# Side-chain requirements of a minibinder against an Anaerovibrio plasmid stabilization protein

The surface covered by the binder was largely helical, with a nonpolar stretch bordered by charged side chains. It belonged to a plasmid stabilization system protein from Anaerovibrio, of which the sequence used may represent one domain. The binder was a 71-residue miniprotein with three helices and a short tail.

Target sequence: MKYTVIVSPNAKEQLVTKAAELTIVQDEALGQKFIDAFISGKESLENMPERGARRLKYLPPMYRLIPFWLHLWLVYRVNKKEKVVYIDLVLDDRSDYGSLFDT

Starting binder sequence: KKDKKAALKFLKSMAKKFRDKSEDAEDSEDDDEAFDEVLDEMLDEAREKGYNPLADVIELIFKRMFRIEIQ

The two are predicted to dock like this:
Amino acid sequence: MKYTVIVSPNAKEQLVTKAAELTIVQDEALGQKFIDAFISGKESLENMPERGARRLKYLPPMYRLIPFWLHLWLVYRVNKKEKVVYIDLVLDDRSDYGSLFDT
Amino acid sequence: KKDKKAALKFLKSMAKKFRDKSEDAEDSEDDDEAFDEVLDEMLDEAREKGYNPLADVIELIFKRMFRIEIQ
């Protein structure tokens, strides 16, 4: 059963900024690969959104994560009743927030 | 050349515009339209300034990342 995936405005800004940054700092090909990686991650949430881990200590317990890029994770929540996934932010696991993965 | 430095400065100013447009969209239905407007401005300005790799990526963002989200 297929879920509708909605990207929050905050997550949209993070994704645009990161894709543009990779293009500027490295090259266009890397920016395109980043976009492809996000699309693959988003599509994976359409089919099996409940497979993501709920291991963040400092996020509300409904939030799950999947990796989609080196050090980057999609942070999302699932509404099973409406069959909707909300991607609310992008997390860098090397940031202070991401240091919770240092186990 | 300093194209990377200028492009990064440009990117930061556009990120500010994203936040400002989001705050100005008091009618809640306008958030996605405001975001699309900023992306279109980014694309136009990147082409005008000759940041063609950046403009190409912005174009892909329009077509692939967020049009999929809207469907």

Initially, the binder's first helix lay against target residues from Glu13 to Val25, the second met target Lys12 and Val16, and the third reached across to target Ile35, Phe38 and Ile39. All structures and binding changes were computed, and none was measured experimentally. Each candidate was made from, and compared with, the parent sequence, meaning the best design up to that point.

## 1. Leu8→Phe and Ile61→Ala

With Leu8→Phe and Ile61→Ala, predicted affinity rose. In the first helix, binder Phe8 kept the leucine's contacts with target Ile24 and Val25 and extended to Glu21. In the third, binder Ala61 retained target Ile35 but gave up Val16. Either a broader nonpolar contact at position 8 or reduced crowding at 61 could have helped. Both mutations entered the parent sequence.

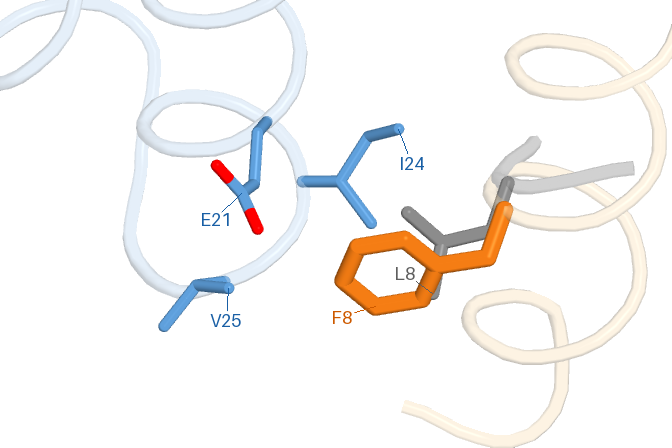
Leu8→Phe beside target Glu21, Ile24 and Val25, with the old side chain in gray, the new one in orange and target residues in blue. These views use one predicted model apiece and draw its polar contacts as dashes; the discussion ignores those that don't recur across predictions.

## 2. Asp56→Lys, Ile58→Met and Arg64→Lys

Combining Asp56→Lys, Ile58→Met and Arg64→Lys made the modelled interaction much weaker, and no reliable binding arrangement emerged. Binder Asp56 had sat near the like-charged target Glu28, Ile58 had grazed target Val16 and Ala20, and Arg64 had formed a salt bridge with target Asp36. Lysine looked electrostatically reasonable at both 56 and 64, so these contacts did not explain the loss.

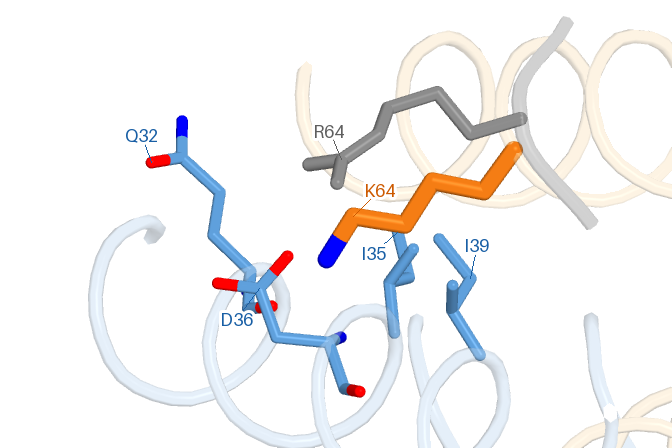
Arg64→Lys, overlaid on the parent's pose, with target Gln32, Ile35, Asp36 and Ile39.

## 3. Asp31→Phe and Val57→Ile

Asp31→Phe with Val57→Ile left predicted affinity essentially unchanged. Binder Phe31 rested on target Pro9, as the aspartate had. Binder Ile57 kept target Ala19, Thr23 and Gly31 while exchanging Glu28 for Gln32 and Ile35. The added nonpolar bulk seemed to be accommodated without net benefit, and the parent sequence was retained.

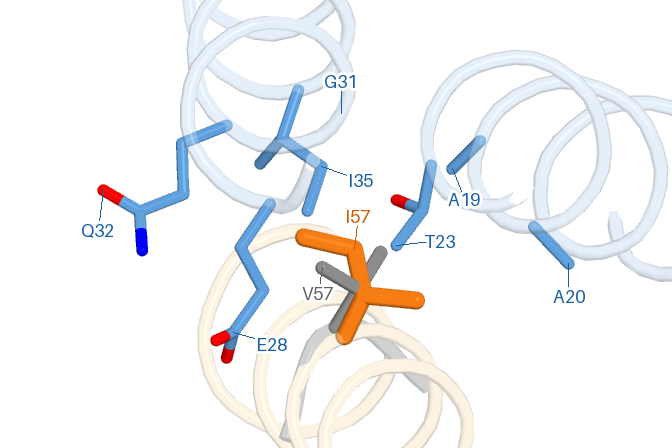
Val57→Ile among target Ala19, Thr23, Glu28, Gly31, Gln32 and Ile35.

## 4. Ala7→Trp and Leu60→Met

The modelled interaction grew stronger with Ala7→Trp and Leu60→Met. Neither residue changed partners: binder Trp7 lay on target Ile24, and Met60 on target Gln32 and Ile35. The large indole ring may have covered the isoleucine more fully, or the flexible methionine may have fitted its site better. Both mutations were carried forward.

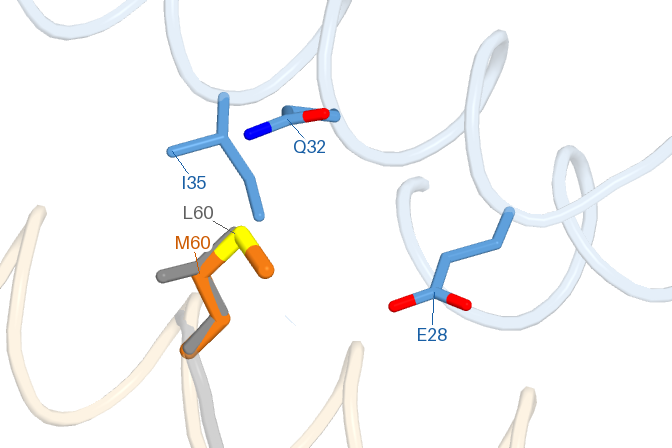
Leu60→Met near target Glu28, Gln32 and Ile35.

## 5. Ala15→Lys, Arg64→Asn and Phe66→Ala

Ala15→Lys, Arg64→Asn and Phe66→Ala together produced no appreciable change in predicted affinity. Binder Asn64 kept target Ile39 but lost Ile35 and the salt bridge to Asp36, while Ala66 abandoned the phenylalanine's contacts with target Val7, Lys12, Leu15 and Val16. New contacts, including binder Lys15 on target Thr17 and binder Leu39 on target Val16, may have compensated. The mutations were not adopted, but neither the salt bridge nor the ring appeared indispensable.

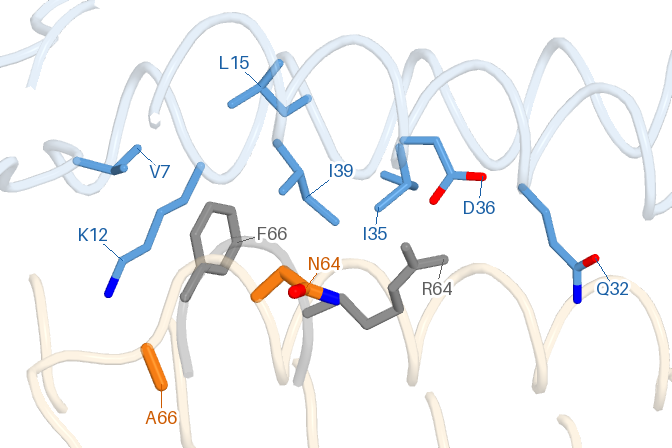
Arg64→Asn and Phe66→Ala with target Val7, Lys12, Leu15, Ile35, Asp36 and Ile39.

## 6. Arg64→Leu and Glu69→Gln

Predicted affinity fell sharply with Arg64→Leu and Glu69→Gln, and the binder could not be placed with confidence. Leucine could not reproduce the salt bridge from binder Arg64 to target Asp36, but candidate 5 had tolerated that loss. Binder Glu69 had no persistent target partner in the parent sequence, so the size of the decline remained unexplained.

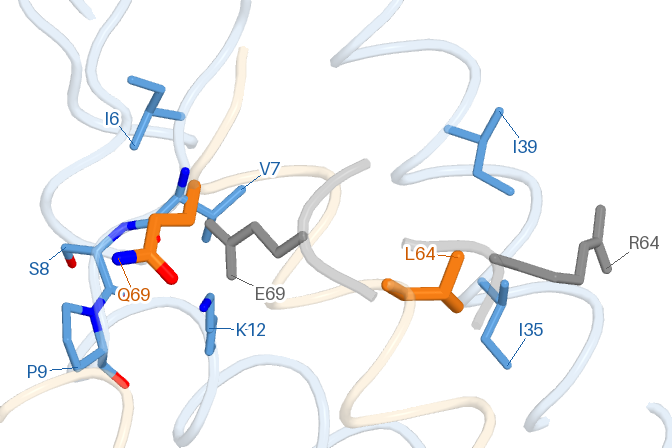
Arg64→Leu and Glu69→Gln, overlaid on the parent's pose, with target Val7, Pro9, Lys12, Ile35 and Ile39.

## 7. Leu11→Asn and Met60→Lys

Leu11→Asn and Met60→Lys greatly weakened the modelled interaction. Binder Leu11 had rested on target Ala20, Glu21 and Ile24, whereas Asn11 reached only Thr17. Binder Lys60 lost the methionine's hold on target Gln32 and Ile35. The binder shifted, and its Lys4 and Phe8 slipped off target Ile24. Polar groups are costly to bury against nonpolar surfaces, which could have counted against either mutation.

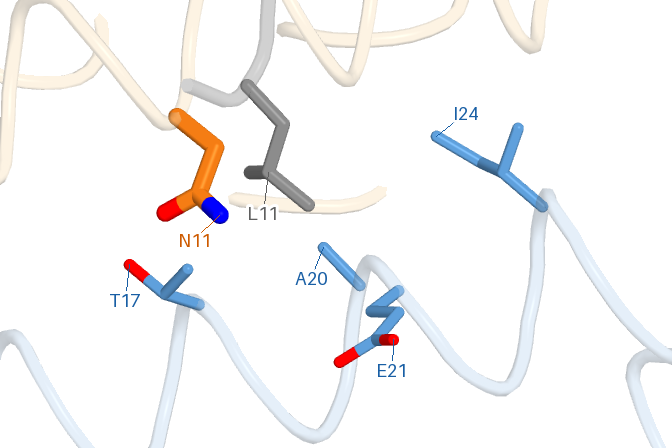
Leu11→Asn beside target Thr17, Ala20, Glu21 and Ile24.

## 8. Pro53→Ile and Leu54→Phe

The pair Pro53→Ile and Leu54→Phe caused a steep fall in predicted affinity and yielded no dependable model of the complex. Binder Pro53 had only brushed target Thr23 and Glu28, while Leu54 had sat against target Ala20 and Ile24. An aromatic ring may have been too bulky there, or removing the proline may have disturbed the start of the third helix.

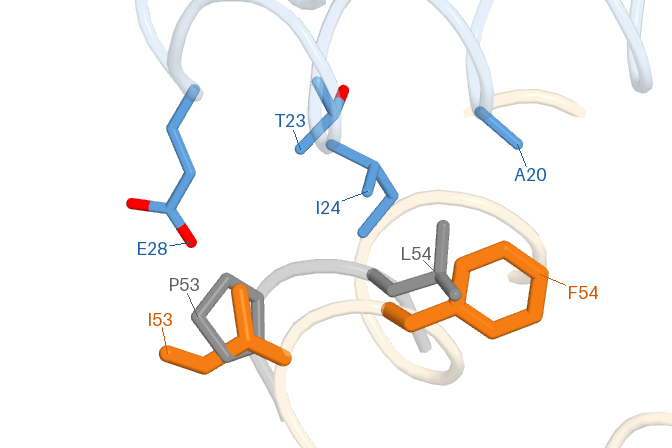
Leu54→Phe and Pro53→Ile with target Ala20, Thr23, Ile24 and Glu28.

## 9. Val57→Ile and Glu69→Tyr

When Val57→Ile was paired with Glu69→Tyr, the modelled interaction became far weaker and the binder's position uncertain. Binder Val57 had nestled among target Ala19, Thr23, Glu28 and Gly31. Because isoleucine had been tolerated there in candidate 3, albeit in an earlier parent sequence, suspicion fell on Tyr69. The glutamate it replaced had no lasting target contact, leaving the mechanism unclear.

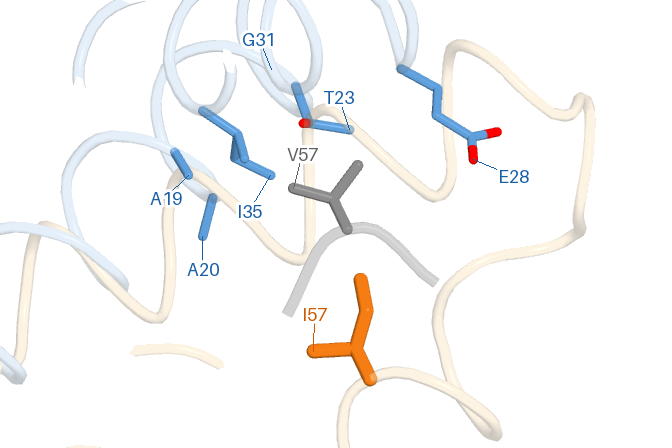
Val57→Ile, overlaid on the parent's pose, among target Ala19, Thr23, Glu28 and Gly31.

## 10. Ala15→Ser and Met65→Arg

A large drop in predicted affinity followed Ala15→Ser and Met65→Arg. Binder Ser15, like the alanine, remained at the margin of the interface, skimming target Glu13 and Thr17. Binder Met65 had lain against target Leu15, Ile35 and Phe38, but Arg65 found no stable partner. The likelier cause was that a charged guanidinium group could not replace methionine in this hydrophobic site.

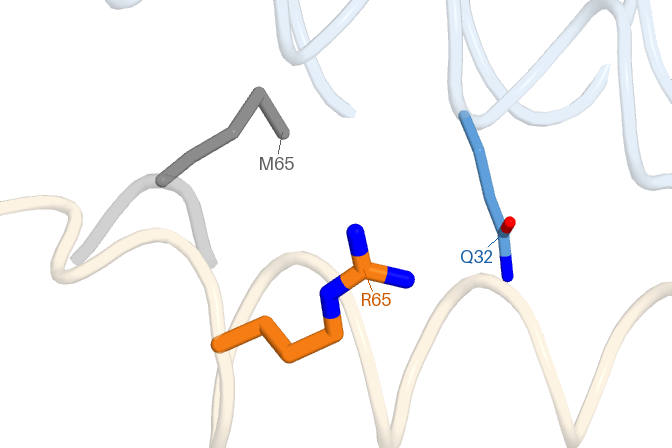
Met65→Arg near target Gln32, with the parent binder overlaid on the candidate's pose.

## 11. Leu11→Asn and Phe18→Tyr

Leu11→Asn combined with Phe18→Tyr lowered predicted affinity drastically, leaving no trustworthy placement of the binder. As in candidate 7, a polar amide replaced the binder leucine that covered target Ala20, Glu21 and Ile24. The recurrence implicated Asn11, although adding a hydroxyl to binder Phe18, which had lain on target Pro9, Asn10 and Glu13, could also have contributed.

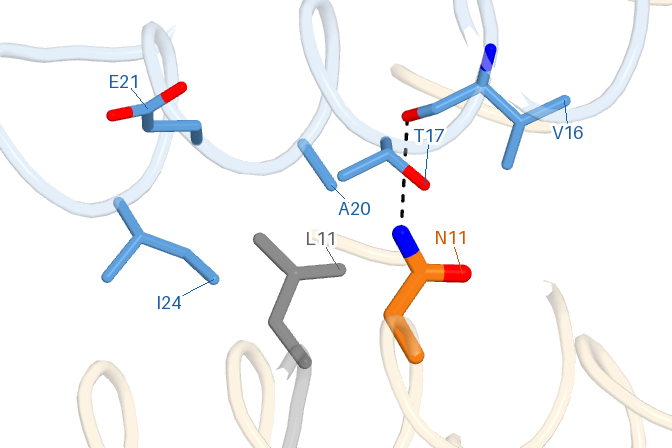
Leu11→Asn with target Val16, Thr17, Ala20, Glu21 and Ile24.

## 12. Leu11→Phe and Phe18→Met

With Leu11→Phe and Phe18→Met, the modelled interaction was much weaker. Binder Phe11 touched target Thr17 and Ala20 but no longer Glu21 or Ile24, and Met18 kept none of the ring's contacts. Binder Phe35 also lost target Val16. Both replacements were nonpolar, suggesting that shape mattered as well as hydrophobicity along the first helix.

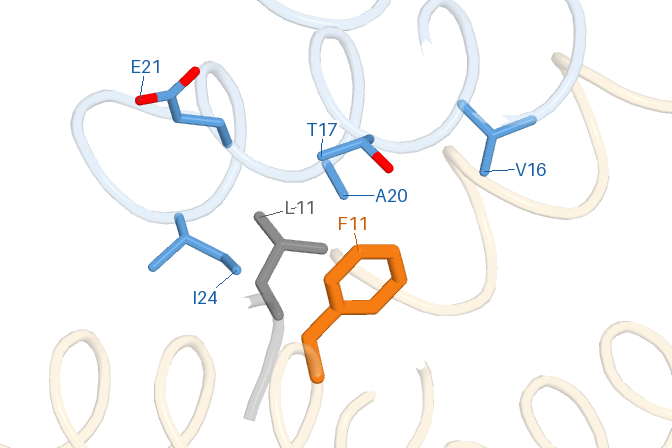
Leu11→Phe with target Val16, Thr17, Ala20, Glu21 and Ile24.

## 13. Phe8→Leu, Arg19→Met and Ile70→Ser

Predicted affinity rose sharply with Phe8→Leu, Arg19→Met and Ile70→Ser. Binder Leu8 kept the phenylalanine's partners, target Glu21, Ile24 and Val25, and positions 19 and 70 had no sustained target contact before or after. Elsewhere, binder Leu39, Tyr51 and Pro53 gained target Val16, Ile24 and Glu28, respectively, while binder Ile58 lost target Val16. The binder may have settled more favorably, though no single mutation could be credited. All three entered the parent sequence, restoring the original leucine at position 8.

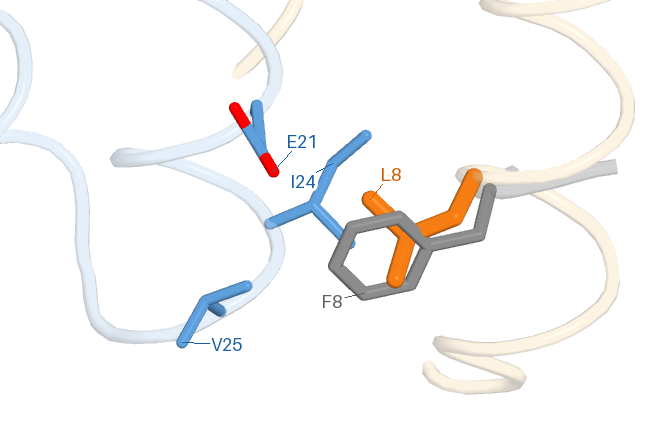
Phe8→Leu beside target Glu21, Ile24 and Val25.

## 14. Met65→Leu, Phe66→Leu and Ile68→Leu

Met65→Leu, Phe66→Leu and Ile68→Leu weakened the modelled interaction severely. Binder Leu65 kept target Phe38 and reached Lys12, but lost Leu15, Ile35 and a backbone hydrogen bond to Lys42. Binder Leu66 relinquished the phenylalanine's contacts, and Leu68 lost a marginal one with target Thr4. These chemically conservative mutations apparently loosened the end of the third helix and the tail together.

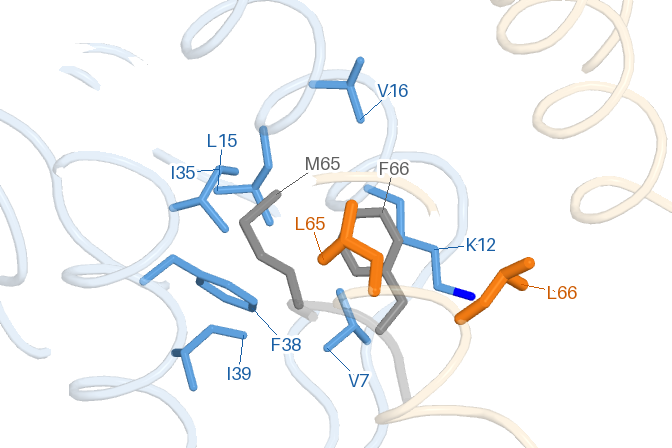
Met65→Leu and Phe66→Leu with target Val7, Lys12, Leu15, Val16, Ile35 and Phe38.

## 15. Ala61→Ile and Glu69→Pro

Introducing Ala61→Ile and Glu69→Pro brought a large fall in predicted affinity. Binder Ile61 added target Val16, Ala19 and Ala20 to the alanine's contact with Ile35, yet binder Leu8 and Leu11 both lost target Ile24. The larger side chain may have wedged the first helix away, in keeping with candidate 1. Binder Pro69 made no lasting target contact but could have constrained the tail.

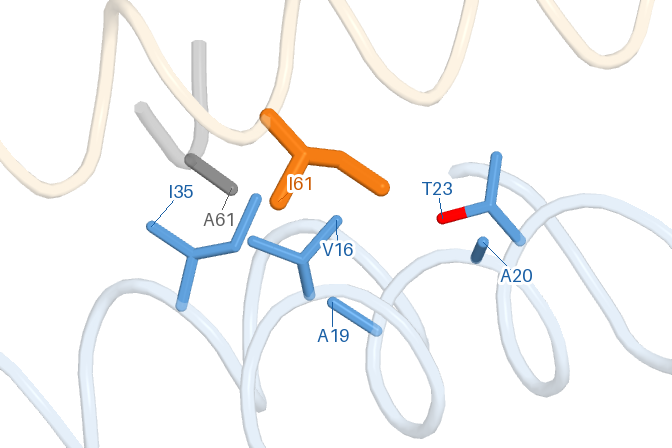
Ala61→Ile among target Val16, Ala19, Ala20, Thr23 and Ile35.

## 16. Asp30→Asn, Phe66→Leu and Ile68→Leu

Predicted affinity fell with Asp30→Asn, Phe66→Leu and Ile68→Leu. Binder position 30 remained away from the target. Binder Leu66 held target Lys12 and Leu15 but not Val7 or Val16, and Leu68 met target Ile6 instead of grazing Thr4. Reduced coverage at 66 was an incomplete explanation, given the tolerance of alanine in candidate 5. The milder decline than in candidate 14 suggested a benefit from keeping binder Met65.

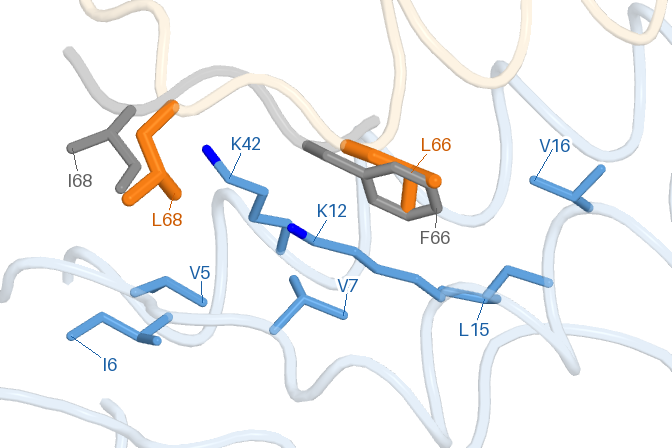
Phe66→Leu and Ile68→Leu with target Ile6, Val7, Lys12, Leu15 and Val16.

## 17. Asp31→Phe and Met65→Leu

The modelled interaction became far weaker with Asp31→Phe and Met65→Leu. Binder Phe31 stayed on target Pro9. Binder Leu65 touched target Lys12, Leu15 and Phe38 but lost Ile35 and the hydrogen bond to Lys42, and neighboring binder Phe66 withdrew from target Val7 and Leu15. Since Phe31 had been tolerated in candidate 3, the leucine was the more probable cause.

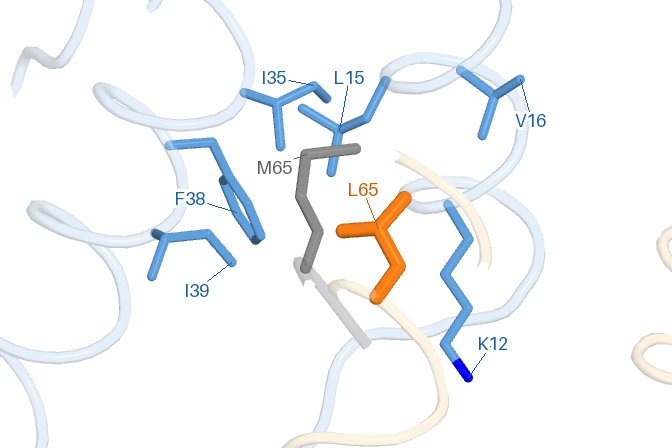
Met65→Leu with target Lys12, Leu15, Ile35 and Phe38.

## 18. Met65→Leu and Gln71→Asp

Met65→Leu with Gln71→Asp reduced predicted affinity. Binder position 71 had no regular target partner in either form. This time binder Leu65 lay on target Ile35, Phe38 and Ile39, missing Leu15 and the bond to Lys42, and binder Arg64 lost target Ile35. Across these candidates, the shorter, branched leucine never reached target Leu15 and Ile35 together, as methionine did.

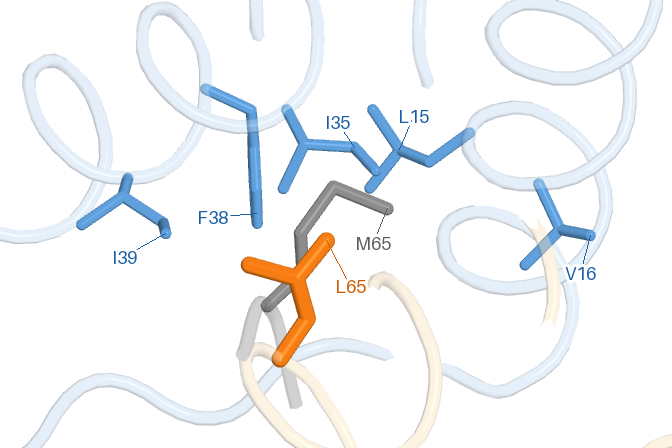
Met65→Leu with target Leu15, Ile35, Phe38 and Ile39.

## 19. Asp56→His, Arg64→Tyr and Met65→Arg

Under Asp56→His, Arg64→Tyr and Met65→Arg, predicted affinity fell steeply, and no credible binding mode was found. Binder His56 removed a negative charge near target Glu28, but Tyr64 could not form the salt bridge to target Asp36, and Arg65 replaced the methionine suited to target Leu15, Ile35 and Phe38. Candidate 10 pointed to this last mutation as a likely contributor.

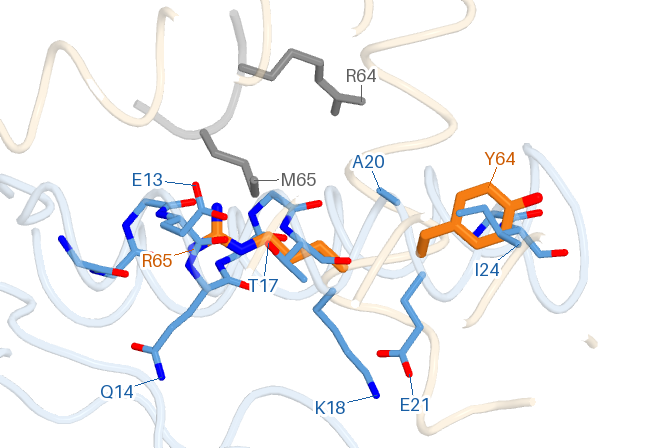
Met65→Arg and Arg64→Tyr, overlaid on the parent's pose, with target residues including Lys12, Leu15, Val16 and Ala20.

## The final design and the preferences of the target

Candidate 13 was the best design overall, with a confidently modelled interface and a predicted affinity far above that of the starting binder. It differed from the start by Ala7→Trp, Arg19→Met, Leu60→Met, Ile61→Ala and Ile70→Ser.

Final binder sequence: KKDKKAWLKFLKSMAKKFMDKSEDAEDSEDDDEAFDEVLDEMLDEAREKGYNPLADVIEMAFKRMFRIESQ

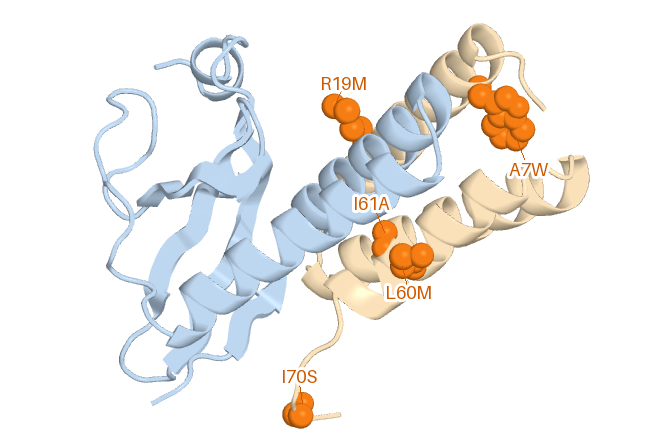
The final complex, with the target in pale blue, the binder in pale orange and side chains differing from the start as orange spheres.

Because mutations were always tested in combination, preferences at individual positions were inferred. The predictions favored nonpolar coverage of two target regions. Around target Ala20, Ile24 and Val25, they favored binder leucines at 8, 11 and 54 with tryptophan at 7. Around target Leu15, Ile35 and Phe38, they favored flexible methionines at binder positions 60 and 65 and a small alanine at 61. Binder Phe18 covered target Pro9, Asn10 and Glu13, and binder Phe35 and Leu39 covered target Val16, although the latter pair was never varied. Binder Arg64 and Phe66 contributed to the interface but were replaceable in one combination.

The predictions disfavored candidates with polar or charged residues at binder positions 11, 60 or 65, aromatic rings at 11 or 54, or leucine at 65, as well as those that replaced Phe18 or restored isoleucine at 61. Every candidate altering binder Glu69 also had much lower predicted affinity, for reasons the contacts did not reveal. Overall, the models favored nonpolar side chains matched in size and shape to their sites over those that simply touched more of the target.